# Varying a minibinder against a phenylacetic acid degradation protein

The binder covers a largely nonpolar surface on a bacterial phenylacetic acid degradation protein, where two helices and their neighboring loops meet strands bearing aromatic side chains.

Target sequence: MDGSGFFAKIVRGELPQAPIATLLGWKFVDFDAEQQVIKVEMQARPEFLNPAGLIHGGMLAAMLDETLSPALAATLGPGEFAPTLEIKVNFVSPAKVGRIFGTGRIVSRGRSICFLEGQLHDEQATLLATGSATSKIGRSR

The binder is a helical protein of 77 residues that faces this surface with its second, third and fourth helices.

Starting binder sequence: MTELERTMALVVRDAEKNGQEIIARFVRKVLRFSERGGRLSSVTMFFLYLAAQQLAQAVDDPEAKRAAQRLMDILDQ

Computed backbone of the complex, before any changes:
């Protein structure tokens, strides 16, 4: 495979095997075509703990960003790039080391601005965080 | 059954054989939707491509790698 196909180009451009995805243990889990929701799995690592023994909020924000990015990437054409302009996260319940599940969807997509939302849950389905993001769609990236 | 549907079925079989239950479950869901006459959106095809890539990376089984690669090739036509 030479990687010149339509989907291959998008995957290389938006979902590279970046150190952050490896650090977070990012894996695809599911896509619900009727609801347009992606589900992913990640790992909250001991290195993410704050002094109180809970997962640092900034790391949960990174996990949420990595949940939302593939939902947007799936809608892009080759040569399009969609940097995050803003991400806002509400930390609902304390998070501990272990598996974290992310769900995300596109709320609205205009010509150049995309709004996304998502959630993080633990293995017991406890809601850990909710968030929203704004991304700008550009070209030549 | 289309070539795409037949290839998805092989990916499901090989994913299950290699303990890749998450990938198998997703691809099976897409296969069943297609068999009922559903039309696959480009977004669904993107995640099907991603799931195939994840399978190829997760297993050593050459048969599974070939099935995953064939699925990716069909989607990129």
């Amino acid at each position: 495979m030479d990687g010149s196909g339509f989907f291959a180009k998008i995957v290389r451009g938006e979902l590279p095997q970046a150190p952050i995805a490896t650090l977070l243990g990012w894996k695809f889990v599911d896509f619900d075509a009727e609801q347009q929701v992606i589900k992913v799995e990640m790992q909250a690592r001991p290195e993410f703990l704050n002094p109180a023994g809970l997962i640092h909020g900034g790391m949960l924000a990174a996990m949420l960003d990595e949940t939302l990015s593939p939902a947007l990437a799936a809608t892009l054409g080759p040569g399009e790039f969609a940097p995050t302009l803003e991400i806002k996260v509400n930390f609902v319940s304390p998070a501990k080391v272990g598996r974290i599940f992310g769900t995300g969807r596109i709320v609205s997509r205009g010509r150049s601005i995309c709004f996304l939302e998502g959630q993080l849950h633990d293995e017991q389905a406890t809601l850990l965080a909710t968030g929203s993001a704004t991304s700008k769609i550009g070209r030549s990236r | 059954m289309t070539e795409l549907e037949r290839t998805m079925a092989l990916v499901v079989r090989d994913a299950e054989k290699n303990g890749q239950e998450i990938i198998a479950r997703f691809v099976r869901k897409v296969l069943r939707f297609s068999e009922r006459g559903g039309r696959l959106s480009s977004v669904t095809m993107f995640f099907l491509y991603l799931a195939a890539q994840q399978l190829a990376q997760a297993v050593d089984d050459p048969e599974a790698k070939r099935a995953a690669q064939r699925l990716m090739d069909i989607l990129d036509q």

Every structure and outcome here reflects a computer model's view of the interface rather than a laboratory measurement. Each trial makes one mutation in the baseline, the best binder so far, and is judged against it.

Trial 1. F26N replaces a ring on binder helix 2 that rests against target F28, D30 and F31. Predicted affinity falls steeply, and the binder can no longer be placed reliably. A small polar amide is probably a poor substitute for a ring beside two target phenylalanines.

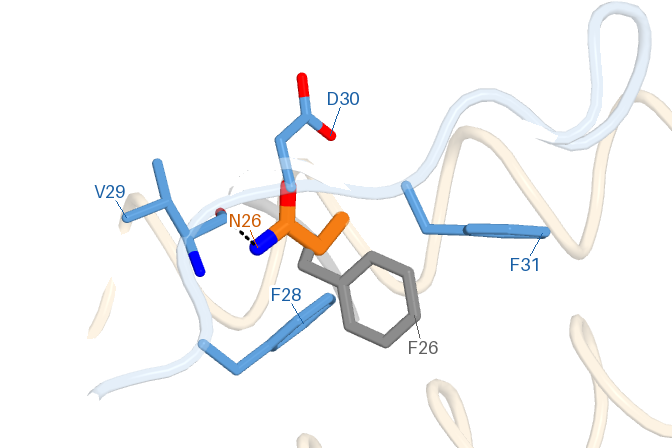
F26N, with the old side chain in gray, the new one in orange, and target F28, V29, D30 and F31 in blue. Dashes in these pictures mark polar contacts in a single prediction; the discussion ignores those that don't recur across predictions.

Trial 2. F47L alters a helix 3 residue nestled among target F28, F31, I38, P70 and A74. The result is a large fall in predicted affinity, with no dependable model of the complex. Leucine is also hydrophobic, so this pocket seems to need the size or flat shape of phenylalanine too.

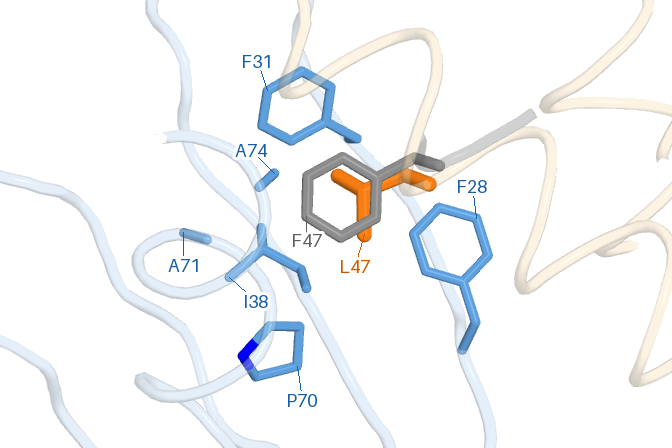
F47L among target F28, F31, I38, P70 and A74.

Trial 3. K29D reverses the charge of a helix 2 lysine that forms a salt bridge with target D30 and a hydrogen bond to the backbone of target F31. Predicted affinity falls. The aspartate finds no lasting partner, and its negative charge may be repelled by target D30.

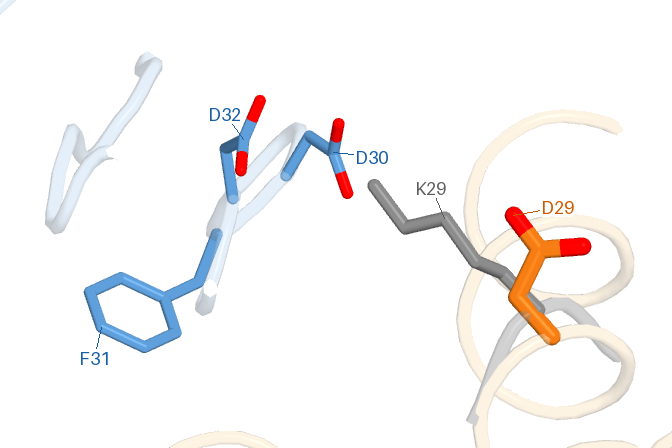
K29D beside target D30, F31 and D32.

Trial 4. A51E puts glutamate in place of a helix 3 alanine that touches target F28. Predicted affinity falls sharply, and the binder's position becomes uncertain. There is likely little room here for a long side chain, and burying a charge against a ring is costly.

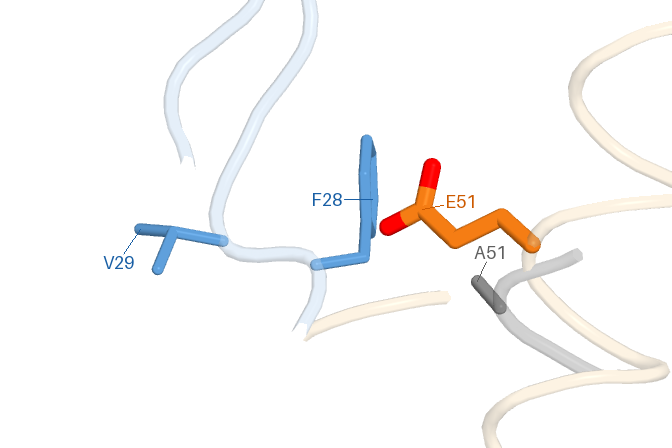
A51E, laid onto the baseline's pose, near target F28 and V29.

Trial 5. F26A trims the binder ring that meets target F28, D30 and F31 to a methyl group. Predicted affinity falls a long way. Alanine only grazes target V29 and D30, and a new contact between binder D76 and target F6 apparently cannot repay the lost aromatic packing.

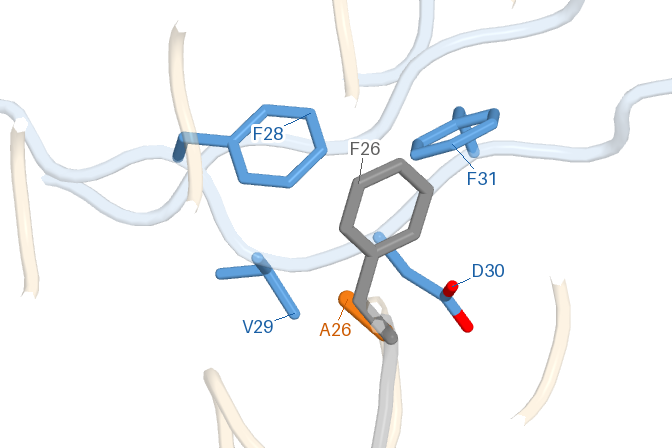
F26A facing target F28, V29, D30 and F31.

Trial 6. F26V exchanges the same ring, lying on target F28, D30 and F31, for a branched nonpolar side chain. The fall in predicted affinity is large. Valine keeps target F28 and D30 but misses F31, while binder V43 picks up target Q36. Nonpolar character without the ring's reach appears insufficient.

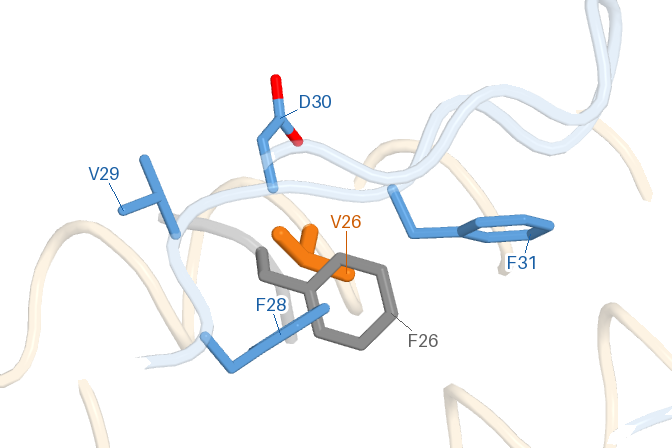
F26V next to target F28, V29, D30 and F31.

Trial 7. F26T offers threonine to target F28, D30 and F31 in place of the ring. Predicted affinity falls heavily, and no convincing bound arrangement emerges. Threonine is as short as valine and adds a hydroxyl, which probably suits this patch no better.

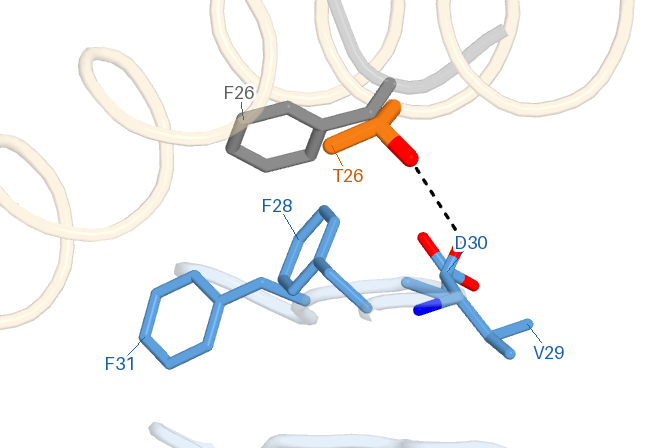
F26T alongside target F28, V29, D30 and F31.

Trial 8. K29G removes the binder side chain that pairs with target D30 and bonds to the backbone of target F31. Predicted affinity rises, and K29G joins the baseline. Glycine makes no stable contact itself, but binder F33 now meets target A33, and binder S41 and T44 hydrogen bond to target Q36. Meanwhile binder F46, F47 and L50 lose touch with target L15, A74 and F28, respectively. Removing the lysine may let the binder settle into a position worth more than the salt bridge.

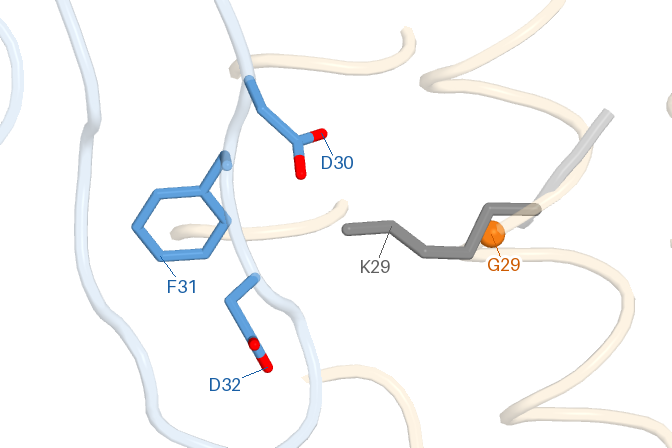
K29G near target D30, F31 and D32.

Trial 9. V43P changes a valine near the start of helix 3 that lies against target F31 and A74. With proline, predicted affinity rises, so the baseline becomes K29G/V43P. Both contacts survive, binder F47 trades target A71 for A74, and binder D76 gains contact with target F7 and a hydrogen bond to the backbone of target F6. Proline often suits a helix's first turn and may steady this one.

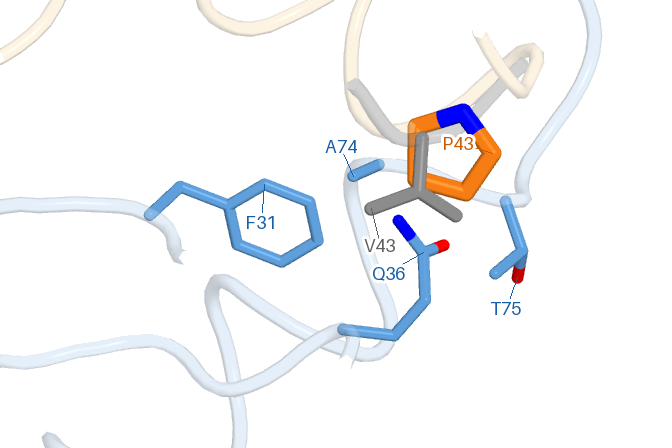
V43P with target F31, Q36, A74 and T75.

Trial 10. S42Q lengthens a residue at the start of helix 3 that only brushes target F7 and A74. A rise in predicted affinity makes K29G/S42Q/V43P the baseline. Glutamine lies against target F6, F7 and T75 and hydrogen bonds to the backbone of target A74, T75 and L76. Its length likely bridges a gap that serine cannot span.

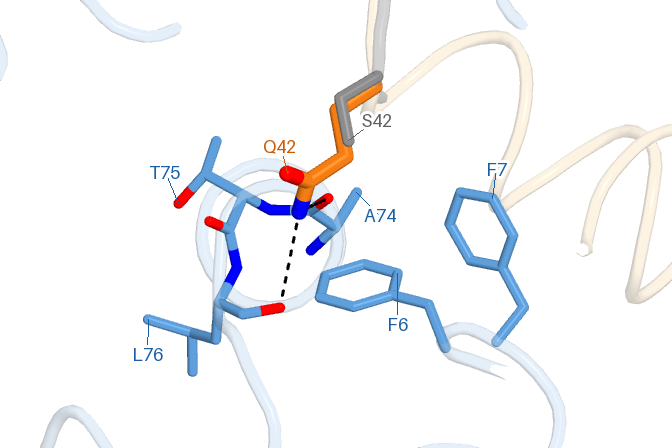
S42Q among target F6, F7, A74, T75 and L76.

Trial 11. P43Q swaps the binder proline resting on target F31 and A74 for glutamine. Predicted affinity holds about level, and proline stays. Glutamine keeps both contacts, adds target T75 and bonds to the backbone of target A71. These additions may merely offset the loss of proline's rigidity.

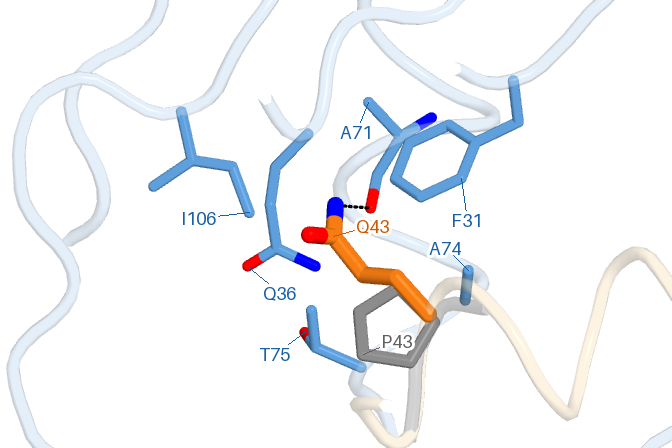
P43Q near target F31, A71, A74 and T75.

Trial 12. F26V is now made in the current baseline, where the ring touches target F28 and F31. Predicted affinity falls sharply. Valine contacts target F28 and D30, and binder Q42, P43 and T44 part from target T75, F31 and A33, respectively. The ring therefore seems to help seat the start of helix 3 as well.

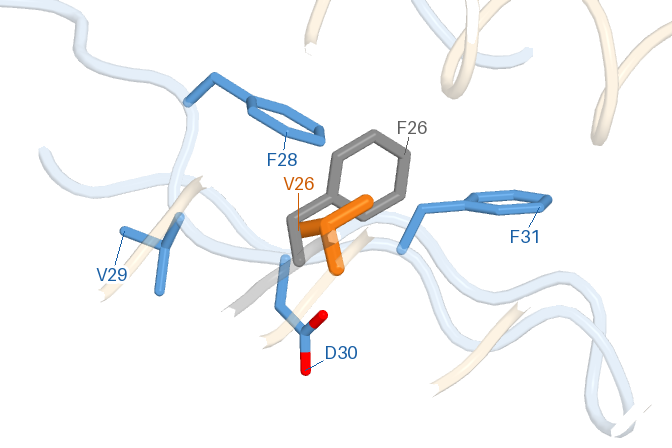
F26V with target F28, V29, D30 and F31.

Trial 13. Y49K replaces a helix 3 tyrosine that covers target F7, A8 and V11. Here predicted affinity falls. Lysine has no persistent contact, binder Q42 loses target F6 and F7, and binder M45 also loses target F7. A flexible, charged chain probably cannot cover this nonpolar helix face as a ring does.

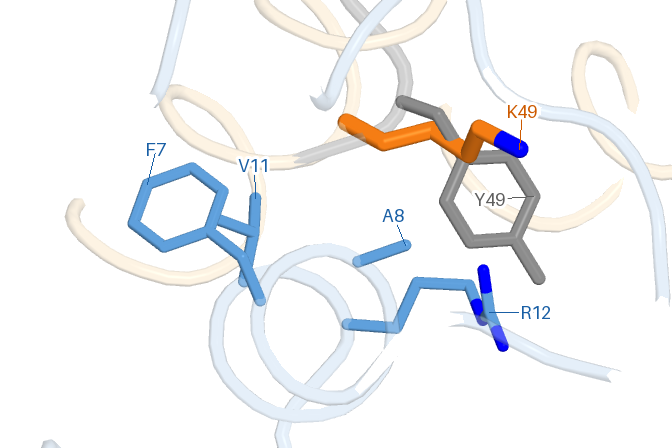
Y49K beside target F7, A8, V11 and R12.

Trial 14. F26Y adds a hydroxyl to the binder ring that sits against target F28 and F31. Predicted affinity falls by a wide margin. Yet tyrosine touches target F28, D30 and F31, and binder F46 gains target V11 and L15, so the contacts do not explain the result. One possibility is that the hydroxyl is buried without a good partner.

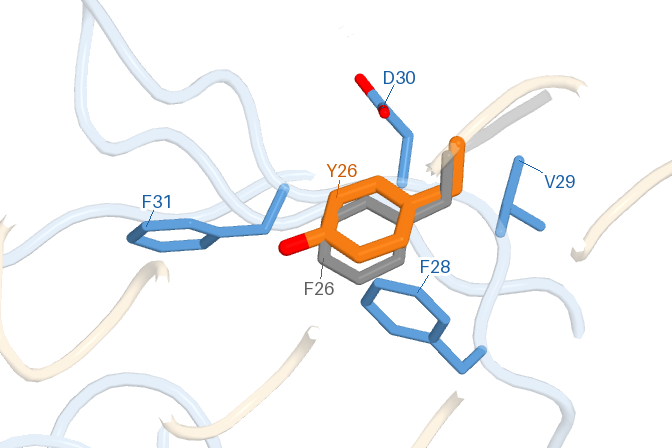
F26Y facing target F28, V29, D30 and F31.

Trial 15. F46L substitutes leucine for a helix 3 ring touching target F7 and A74. There is little change in predicted affinity, and the baseline keeps phenylalanine. Leucine retains both contacts and adds target I10 and L15, while binder F26 gains target D30. Nonpolar bulk seems to matter more here than aromaticity.

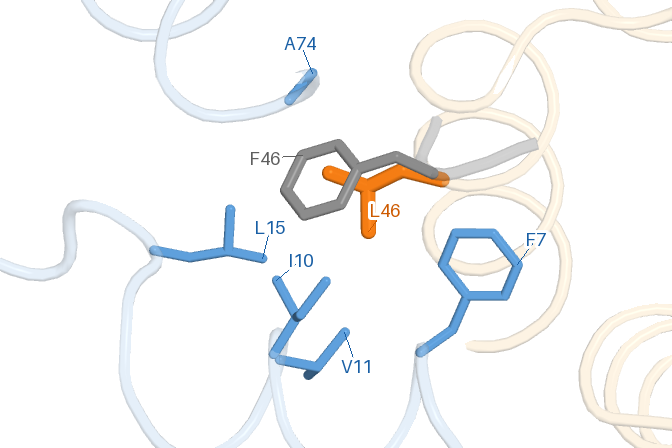
F46L among target F7, I10, V11, L15 and A74.

Trial 16. F47D puts aspartate where the binder ring meets target F28, F31, I38, P70 and A74. Predicted affinity falls drastically, leaving no trustworthy placement of the binder. A short, charged side chain would likely underfill this oily pocket and give up its surrounding water for nothing in return.

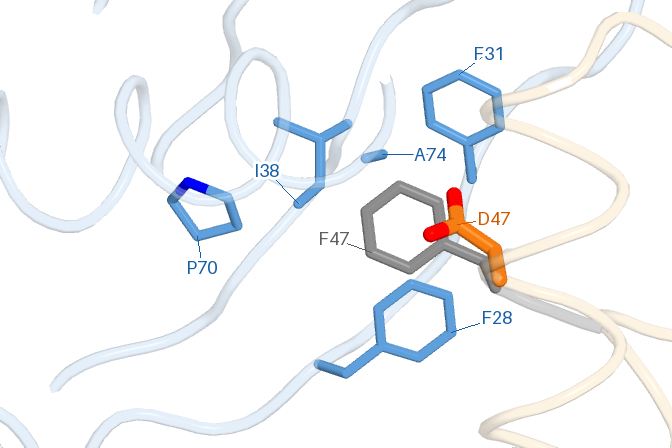
F47D, laid onto the baseline's pose, with target F28, F31, I38, P70 and A74.

Trial 17. Q53N shortens a helix 3 glutamine that hydrogen bonds to the backbone of target G13. Predicted affinity is essentially unchanged, and glutamine remains. Asparagine makes no consistent contact, which suggests that this bond to a target loop contributes little.

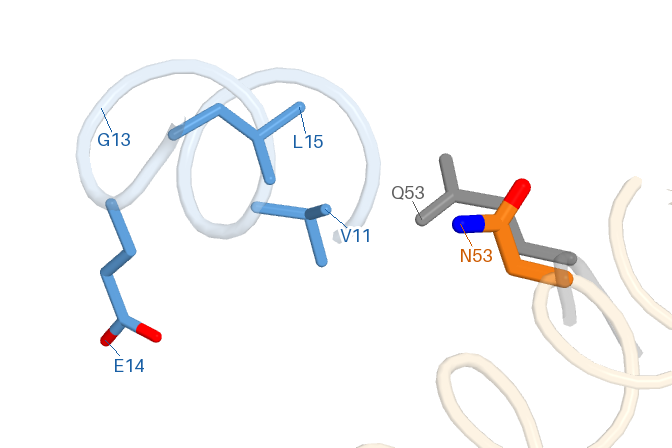
Q53N near target V11, G13, E14 and L15.

The best design overall is K29G/S42Q/V43P, with a confidently modelled interface and a predicted affinity far above that of the start.

Final binder sequence: MTELERTMALVVRDAEKNGQEIIARFVRGVLRFSERGGRLSQPTMFFLYLAAQQLAQAVDDPEAKRAAQRLMDILDQ

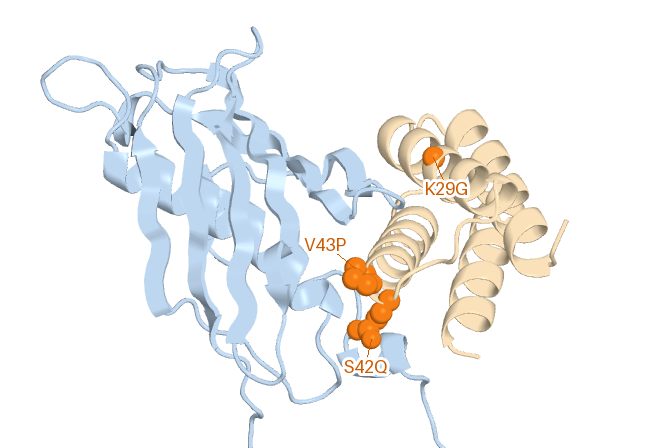
The final complex, with the target in pale blue, the binder in pale orange and the K29G/S42Q/V43P side chains as orange spheres.

Against this target, the predictions favor a core of two binder phenylalanines, F26 and F47, set against target F28 and F31. Every replacement tried at either position lowers predicted affinity greatly, even tyrosine at 26 and leucine at 47. Around target F7, they prefer tyrosine to lysine at binder position 49 and accept either phenylalanine or leucine at 46.

Around that core, the predictions favor glycine at binder position 29, a glutamine at 42 that reaches the target backbone, proline or glutamine at 43, and alanine over glutamate at 51. Position 53 takes either amide. They argue against charges on the nonpolar patches and against an acid facing target D30. They also caution against judging by contacts alone, since a design can lose a salt bridge and improve, or add contacts and fare far worse.